# Reading a nanobody interface, edit by edit

The starting design is a nanobody that rests its three CDR loops and part of its framework against the DUF3143 domain-containing protein of Prochlorococcus. Every structure and outcome here comes from computation, and none from measurement.

Target sequence: MFPSDTPINQHSLQALELWLKDLGATQDIENLSKWNLLLSNWNATIVFEQDDLSVIWESGGKLTKRLFSYCINREDIENAILQGP

Starting nanobody: QVQLVESGGGLVQAGGSLRLSCAASGFTDSINITNWFRRAPGKEREFVAAIVMRSGGTFYTDSVQGRFTISRDHAKNTVSLQMNSLRPEDTAVYYCAALSTRANIQSVYWGQGTRVTVSA

In silico complex, binder last:
């Protein structure tokens, strides 16, 4: 729907939800801002927070957290999520 | 529920090219992301490339950027990795993996691997 070089903050909520569903992420039923994505080497938790998008990767008991500005293009955040920490 | 078979590996001289294929069968409509990983002798498995099946978005590790191209073939059940300008350090067993979500259940499927050997 939106070009992949569109900043996250220029997407409608519906477009962001479709984006994450297309990646195969599942929305948390108690916290609608929280999404879970099982990747080949990591389990990723993606949270739309007030000022930024947070991603937590978990593998082998190790957690790595990164914060991403909502001004970053969708393709750049998507690339970071899929490649891992 | 999803089965993956890699093909196209082989022996090639440095500077040469190979095209790998990952053929999927079963519940292929549920595949969200297809990845390529590789494992070199004595090393851990590393990410190579990914394609998001619905959008066509592609992502590569830095060491292959500009040399490898992941694509979805005319046959919708096949994902290919075109590997150009091959180097000896690209020698590895290459695996495809499919990330699939059905009814909120997420699964990862792996192929058996195909060997790529790049001689100096």
């Amino acid at each position: 729907m939106f070009p992949s070089d569109t900043p996250i903050n220029q997407h409608s909520l519906q477009a962001l939800e479709l984006w994450l569903k297309d990646l195969g992420a599942t929305q948390d039923i108690e916290n609608l801002s929280k999404w879970n994505l099982l990747l080949s080497n990591w389990n990723a938790t993606i949270v739309f927070e007030q000022d930024d998008l947070s991603v937590i990767w978990e593998s082998g008991g190790k957690l790595t957290k990164r914060l991403f500005s909502y001004c970053i293009n969708r393709e750049d955040i998507e690339n970071a999520i899929l490649q891992g920490p | 529920q999803v089965q993956l078979v890699e093909s196209g590996g082989g022996l090639v001289q440095a500077g040469g090219s190979l095209r790998l294929s990952c053929a999927a069968s079963g519940f292929t409509d549920s595949i969200n992301i297809t990845n390529w990983f590789r494992r070199a002798p004595g090393k851990e498995r590393e990410f190579v490339a990914a394609i998001v099946m619905r959008s066509g978005g592609t992502f590569y590790t830095d060491s292959v950027q500009g040399r490898f191209t992941i694509s979805r073939d005319h046959a919708k059940n096949t994902v290919s990795l075109q590997m150009n300008s091959l180097r000896p350090e690209d020698t590895a067993v290459y695996y495809c993996a499919a990330l699939s979500t059905r009814a909120n259940i997420q699964s990862v499927y792996w192929g058996q691997g195909t060997r790529v050997t790049v001689s100096a």

Numbering runs sequentially along each chain, without an antibody scheme. CDR1 and CDR2 meet the target's helices at D22, L23, E78, N79 and L82. CDR3 follows the target's strand at N36 to L38 and its neighboring loops, while the binder's framework residues F37 and W110 lie against target S40.

Each variant is made from the baseline, the best design so far, and compared with it.

## V52Y + Q106I

Q: Binder V52 touches target L23, and binder Q106 hydrogen-bonds to target T26 and the backbone of N36 and L38. What happens with tyrosine and isoleucine in their places?

A: The variant ranks worse and cannot be placed reliably on the target. Isoleucine has no side-chain hydrogen bonds to offer, which may matter, as may tyrosine's bulk.

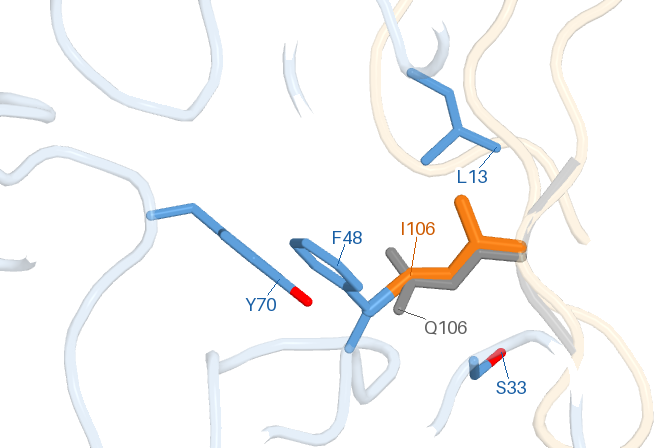
Q106I near target L13, S33, F48 and Y70 (blue), with the old side chain (gray) overlaid on the pose of the new one (orange). These views use one predicted model apiece and draw its polar contacts as dashes; a bond that most other predictions lack is treated as absent in the text.

## R54Y + S107W

Q: Binder R54 in CDR2 forms a salt bridge with target D22, and binder S107 in CDR3 grazes target L38. How do two aromatics fare?

A: They are predicted to destabilize the complex. The pose is uncertain, but losing the charge pair is a plausible cost.

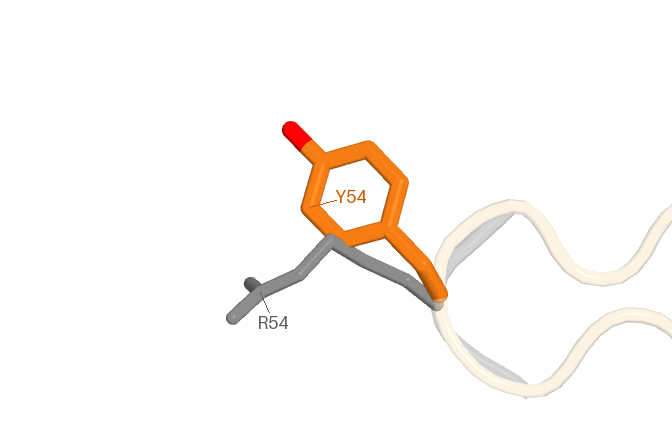
R54Y, with the old binder overlaid on the new pose and no target residue close enough to draw.

## N35R + T101D

Q: Binder N35 in CDR1 hydrogen-bonds to target S40, and binder T101 in CDR3 to the backbone of target G24. What if both become charged?

A: A weaker binder is expected, with no dependable pose. Arginine may be too long here, and aspartate lacks threonine's hydrogen-bond donor.

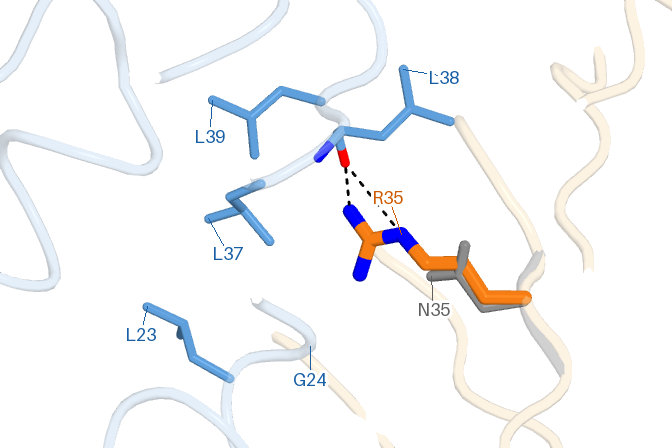
N35R in overlay, near target L23, G24, L37, L38 and L39.

## R54S + V108A

Q: Binder R54 pairs with target D22, while binder V108 in CDR3 rests on target L38 and S40. What does shortening both do?

A: It is expected to reduce affinity. The new contacts are unclear, though the lost charge and smaller nonpolar surface could each contribute.

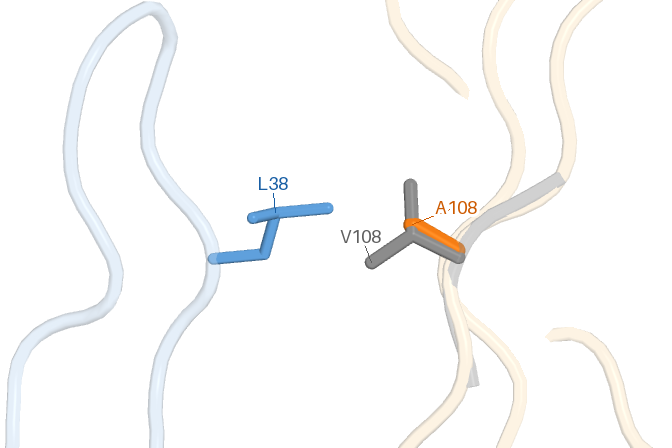
V108A in overlay, beside target L38.

## V52L + N104G

Q: Binder V52 in CDR2 meets target L23, and binder N104 in CDR3 brushes target T26. How do leucine and glycine compare?

A: This pair ranks worse, and its placement is doubtful. Leucine may fit differently from valine, or glycine may loosen the loop.

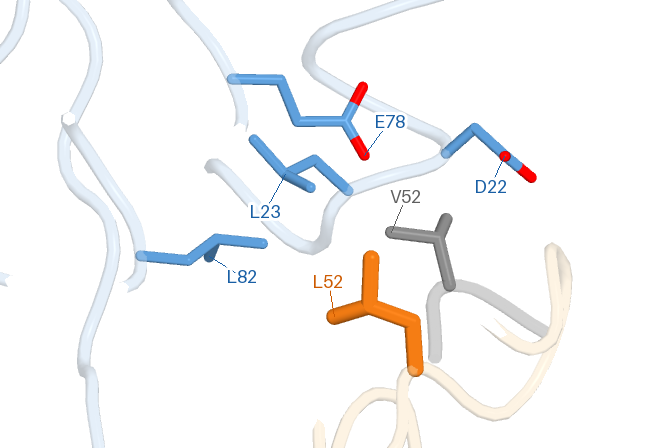
V52L among target D22, L23, E78 and L82.

## V52R + L99N

Q: Binder V52 lies against target L23, and binder L99 in CDR3 against target L39 and S40. What follows when both turn polar?

A: The variant ranks better, and both edits enter the baseline. R52 keeps the contact with target L23 and adds a salt bridge to E78, while N99 hydrogen-bonds to the backbone of target L23 and L38. Arginine probably suits this spot because its hydrocarbon stem can cover a leucine while its tip reaches an acid, but the gain belongs to the pair. Among other shifts, binder F37 gains target W42, binder F59 trades target E78 for Q83, and binder N32 loses its backbone bond to target D22.

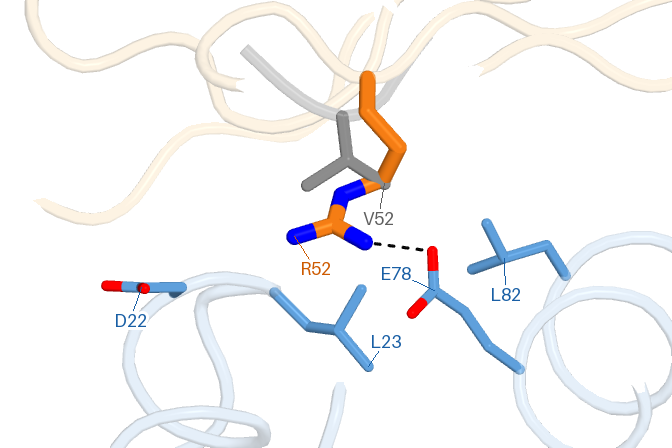
V52R among target D22, L23, E78 and L82.

## N99M + S107D

Q: Binder N99 now bonds to the backbone of target L23 and L38, and binder S107 skims that same L38. What do methionine and aspartate bring?

A: A much weaker binder is expected, and no clear pose emerges. Methionine cannot replace the amide's bonds, and a charge may be unwelcome at 107.

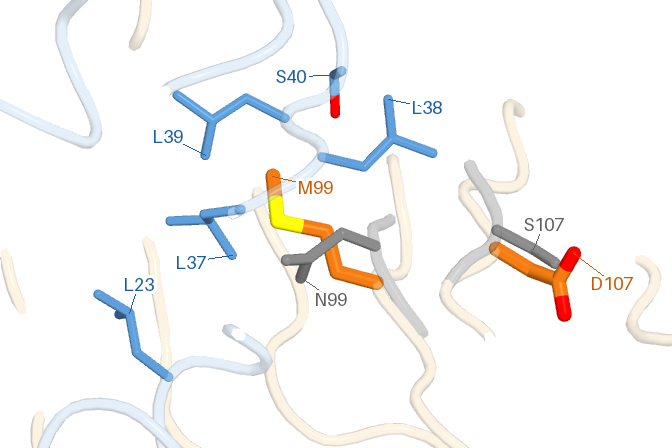
N99M + S107D with target L23, L37, L38, L39 and S40.

## N35Y + T101S

Q: Binder N35 bonds to target S40, and binder T101 both touches and bonds to target G24. What if the first grows and the second shrinks?

A: The result ranks far worse, without a trustworthy pose. Serine keeps a hydroxyl, so crowding by tyrosine seems plausible, though neither edit is tested alone.

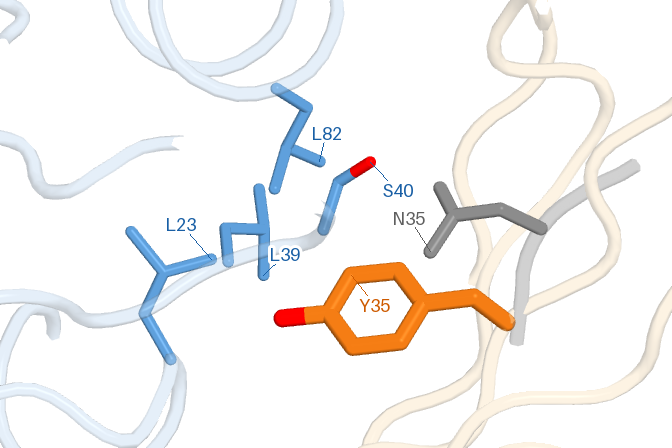
N35Y with target L23, L39, S40 and L82.

## R54N + T101Y

Q: In this baseline, binder R54 and T101 hydrogen-bond to the target backbone at D22 and G24, respectively. How do asparagine and tyrosine do?

A: They rank worse. N54 hydrogen-bonds to target D22, while Y101 touches target G24 without the former bond. Binder N32 swaps its packing against target L23 and G24 for a backbone bond to L23, and binder I33 loses target L82 as binder F47 gains it. The losses apparently outweigh the gains.

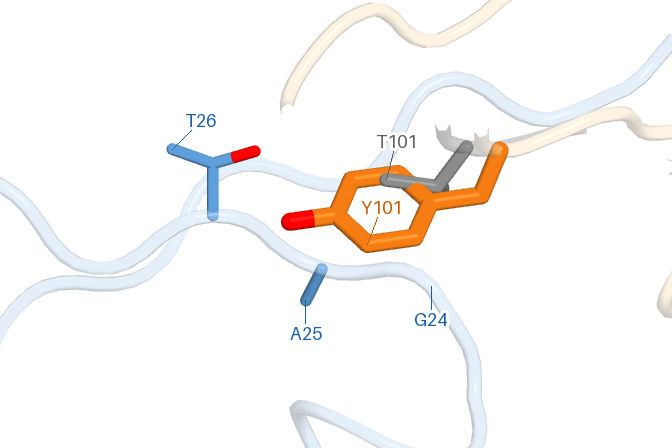
T101Y beside target G24, A25 and T26.

## F59R + T101R

Q: Binder F59 in CDR2 leans on target N79 and Q83, and binder T101 bonds to target G24. What about arginine at both?

A: The edits are predicted to destabilize the complex greatly. The pose is unresolved, but long, charged chains may substitute poorly for a flat ring and a compact hydroxyl-bearing residue.

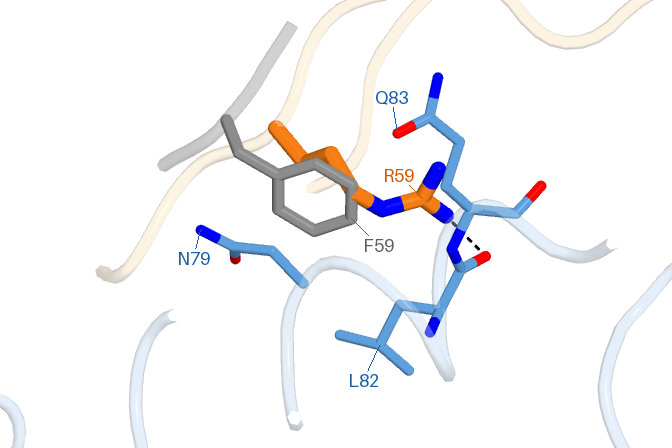
F59R beside target N79, L82 and Q83.

## I33V + N99R

Q: Binder I33 in CDR1 touches target L82, and binder N99 bridges the backbone of target L23 and L38. What comes of trimming one and lengthening the other?

A: Affinity is expected to fall sharply, and the contacts cannot be read reliably. Valine may fall short of its partner, while arginine may overfill the space by the backbone.

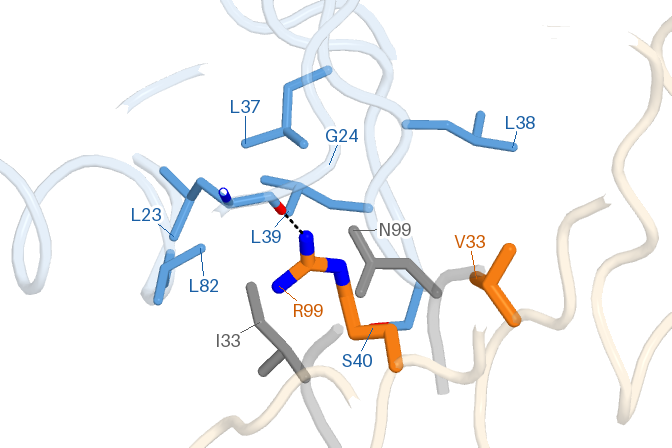
I33V + N99R with target L23, G24, L37 to S40 and L82.

## R52L + R102P

Q: Binder R52 engages target L23 and E78, whereas binder R102 in CDR3 has no lasting target contact. How do leucine and proline fare?

A: They rank far worse, leaving the pose in doubt. Leucine cannot form the salt bridge, and proline could distort CDR3 without touching the target.

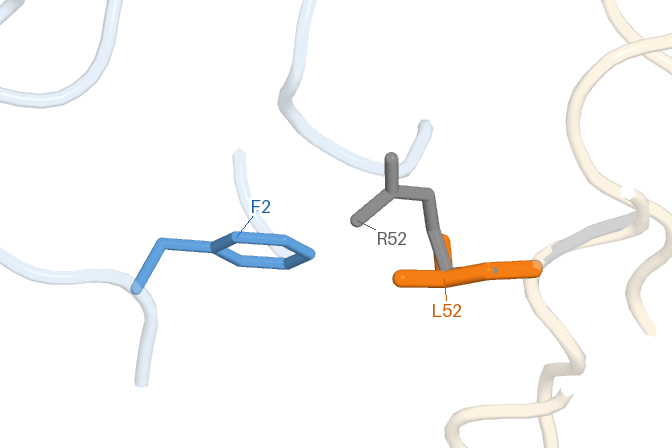
R52L in overlay, near target F2.

## R52H + N99W

Q: Binder R52 pairs with target E78, and binder N99 bonds to the target backbone. What if rings replace both?

A: This is expected to be a far weaker binder, with no settled placement. Histidine is shorter than arginine and mostly neutral, and tryptophan is much larger than asparagine, so both interactions may suffer.

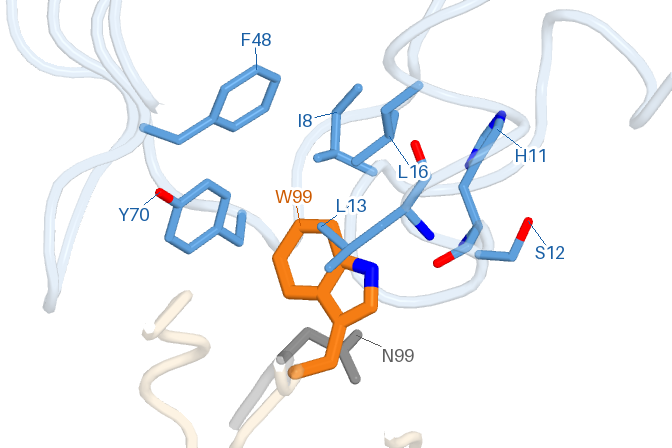
N99W in overlay, near target residues including H11, L13, F48 and Y70.

## N99L + A103D

Q: Binder N99 bonds to the backbone of target L23 and L38, while binder A103 in CDR3 makes no regular contact. What happens when leucine returns alongside a new aspartate?

A: The variant ranks about the same, and the baseline stays. L99 again rests on target L39 and S40, and D103 finds no steady partner. Nonpolar contact seems able to stand in for the hydrogen bonds. This suggests that V52R supplies much of the earlier gain, although A103D clouds the comparison.

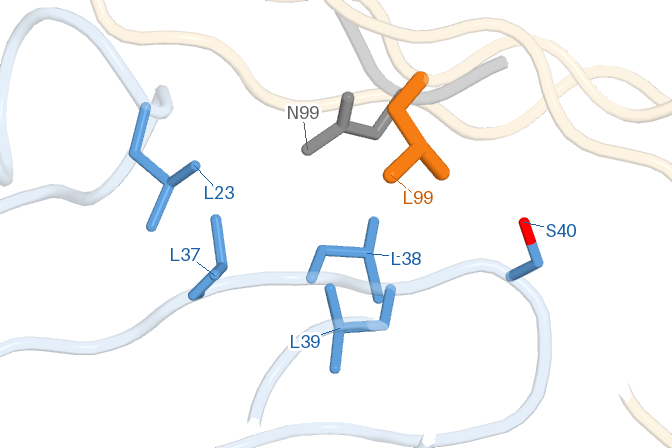
N99L with target L23, L37, L38, L39 and S40.

## N35D + A97K

Q: Target S40 has a hydrogen bond with binder N35 and a faint contact with binder A97 in CDR3. What does placing an acid and a base here do?

A: It is predicted to destabilize the complex severely. No reliable pose is available, but burying charges beside target S40 may cost too much in lost hydration.

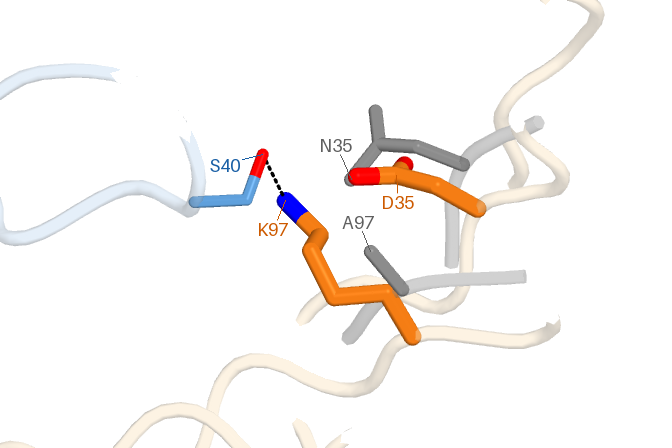
N35D + A97K around target S40.

## R52L + I105D

Q: Binder R52 spans target L23 and E78, and binder I105 in CDR3 has no consistent target partner. Where do leucine and aspartate leave the design?

A: It ranks far worse, with uncertain geometry. Both variants containing R52L fall steeply, which points toward the missing salt bridge, though each carries a second edit.

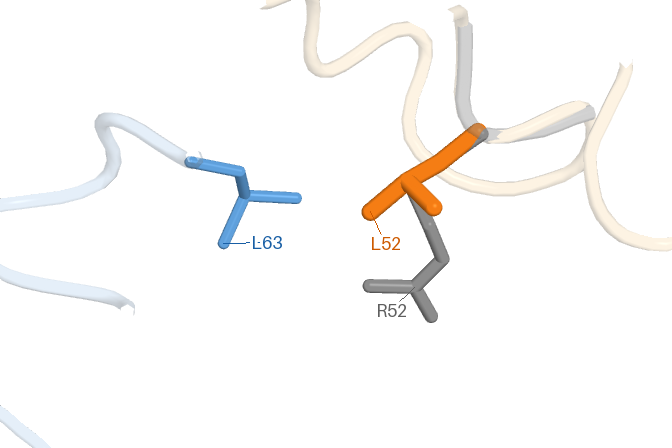
R52L in overlay, near target L63.

## N35Y + R52E

Q: Binder N35 bonds to target S40, and binder R52 pairs with target E78. What follows from a ring at one and a reversed charge at the other?

A: The pair is expected to reduce affinity greatly, and its pose is unclear. Glutamate could be repelled by target D22 and E78, while tyrosine could crowd target S40.

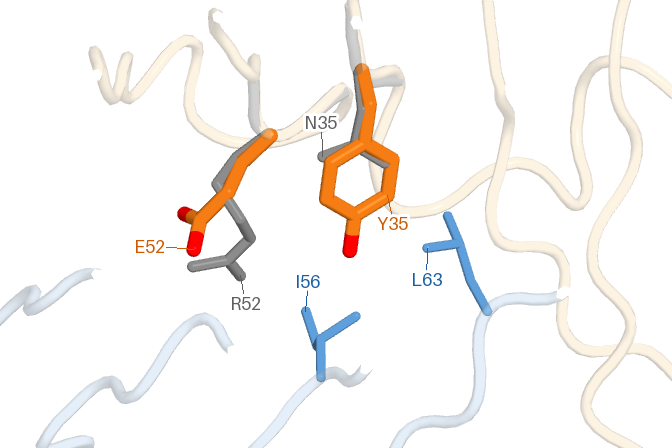
N35Y + R52E in overlay, near target I56 and L63.

## N99L + S107K

Q: Binder N99 bonds to the target backbone, and binder S107 lightly contacts target L38. How does leucine at 99 fare with lysine as its companion?

A: The variant ranks far worse and lacks a dependable pose. Since N99L is tolerated alongside A103D, suspicion falls on S107K, whose length or charge may not suit the target's strand.

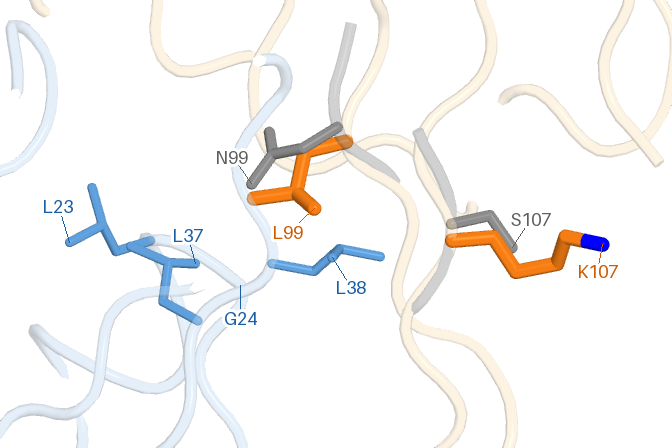
N99L + S107K with target L23, G24, L37 and L38.

## M53Q + F59H

Q: In CDR2, binder M53 has no persistent target contact, and binder F59 lies against target N79 and Q83. What do glutamine and histidine change?

A: A much stronger binder is expected, and both edits join the baseline. H59 hydrogen-bonds to target E78 and N79 and nestles against them and L82, while Q53 remains without a steady partner. Binder R52 gains a salt bridge to target D22, though it also nears the like charge of target R74. Histidine probably suits this polar helix face by combining a flat ring with hydrogen-bonding nitrogens, but a contribution from Q53 cannot be excluded.

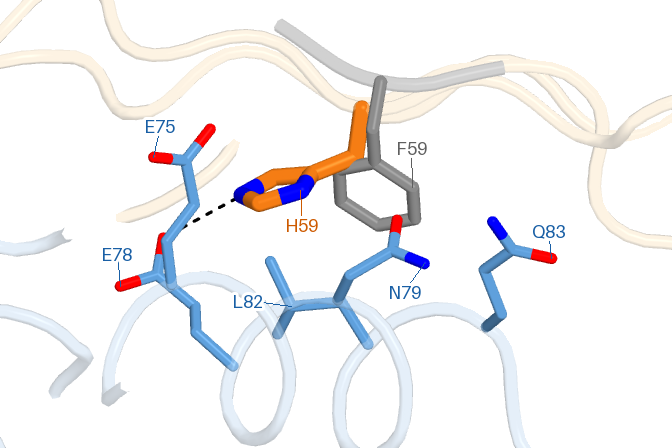
F59H with target E75, E78, N79, L82 and Q83.

## V52R + M53Q + F59H + L99N

The best design overall carries these four edits and ranks far better than the start, with a confidently predicted interface.

Final nanobody: QVQLVESGGGLVQAGGSLRLSCAASGFTDSINITNWFRRAPGKEREFVAAIRQRSGGTHYTDSVQGRFTISRDHAKNTVSLQMNSLRPEDTAVYYCAANSTRANIQSVYWGQGTRVTVSA

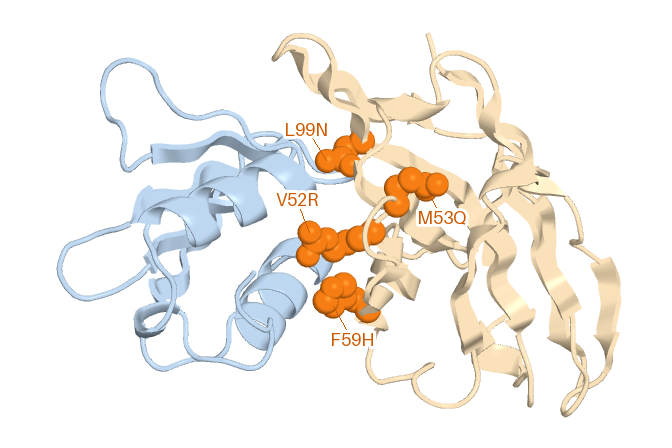
The whole complex, with the target pale blue, the binder pale orange and the side chains of V52R + M53Q + F59H + L99N as orange spheres.

## What this target wants from a binder

On the target's helices, the predictions favor side chains that combine close packing with polar bonds. Arginine at binder 52 covers target L23 and reaches both D22 and E78, and histidine at binder 59 bonds to target E78 and N79. Binder R54 adds another salt bridge to target D22, while binder I33 supplies nonpolar contact with target L23 and L82.

Along the strand and loops, they favor neutral hydrogen-bonding residues: binder N35 for target S40, binder T101 for target G24, and binder Q106 for target T26 and the strand backbone. Position 99 takes asparagine, with leucine apparently tolerated. Binder F37, V108 and W110 provide nonpolar surface around target S40.

The predictions disfavor variants that remove arginine from binder 52 or 54, put charges or large rings at 35, 99, 101 or 107, or place lysine at 97. Because the edits come in pairs, these warnings apply most firmly to the combinations tried.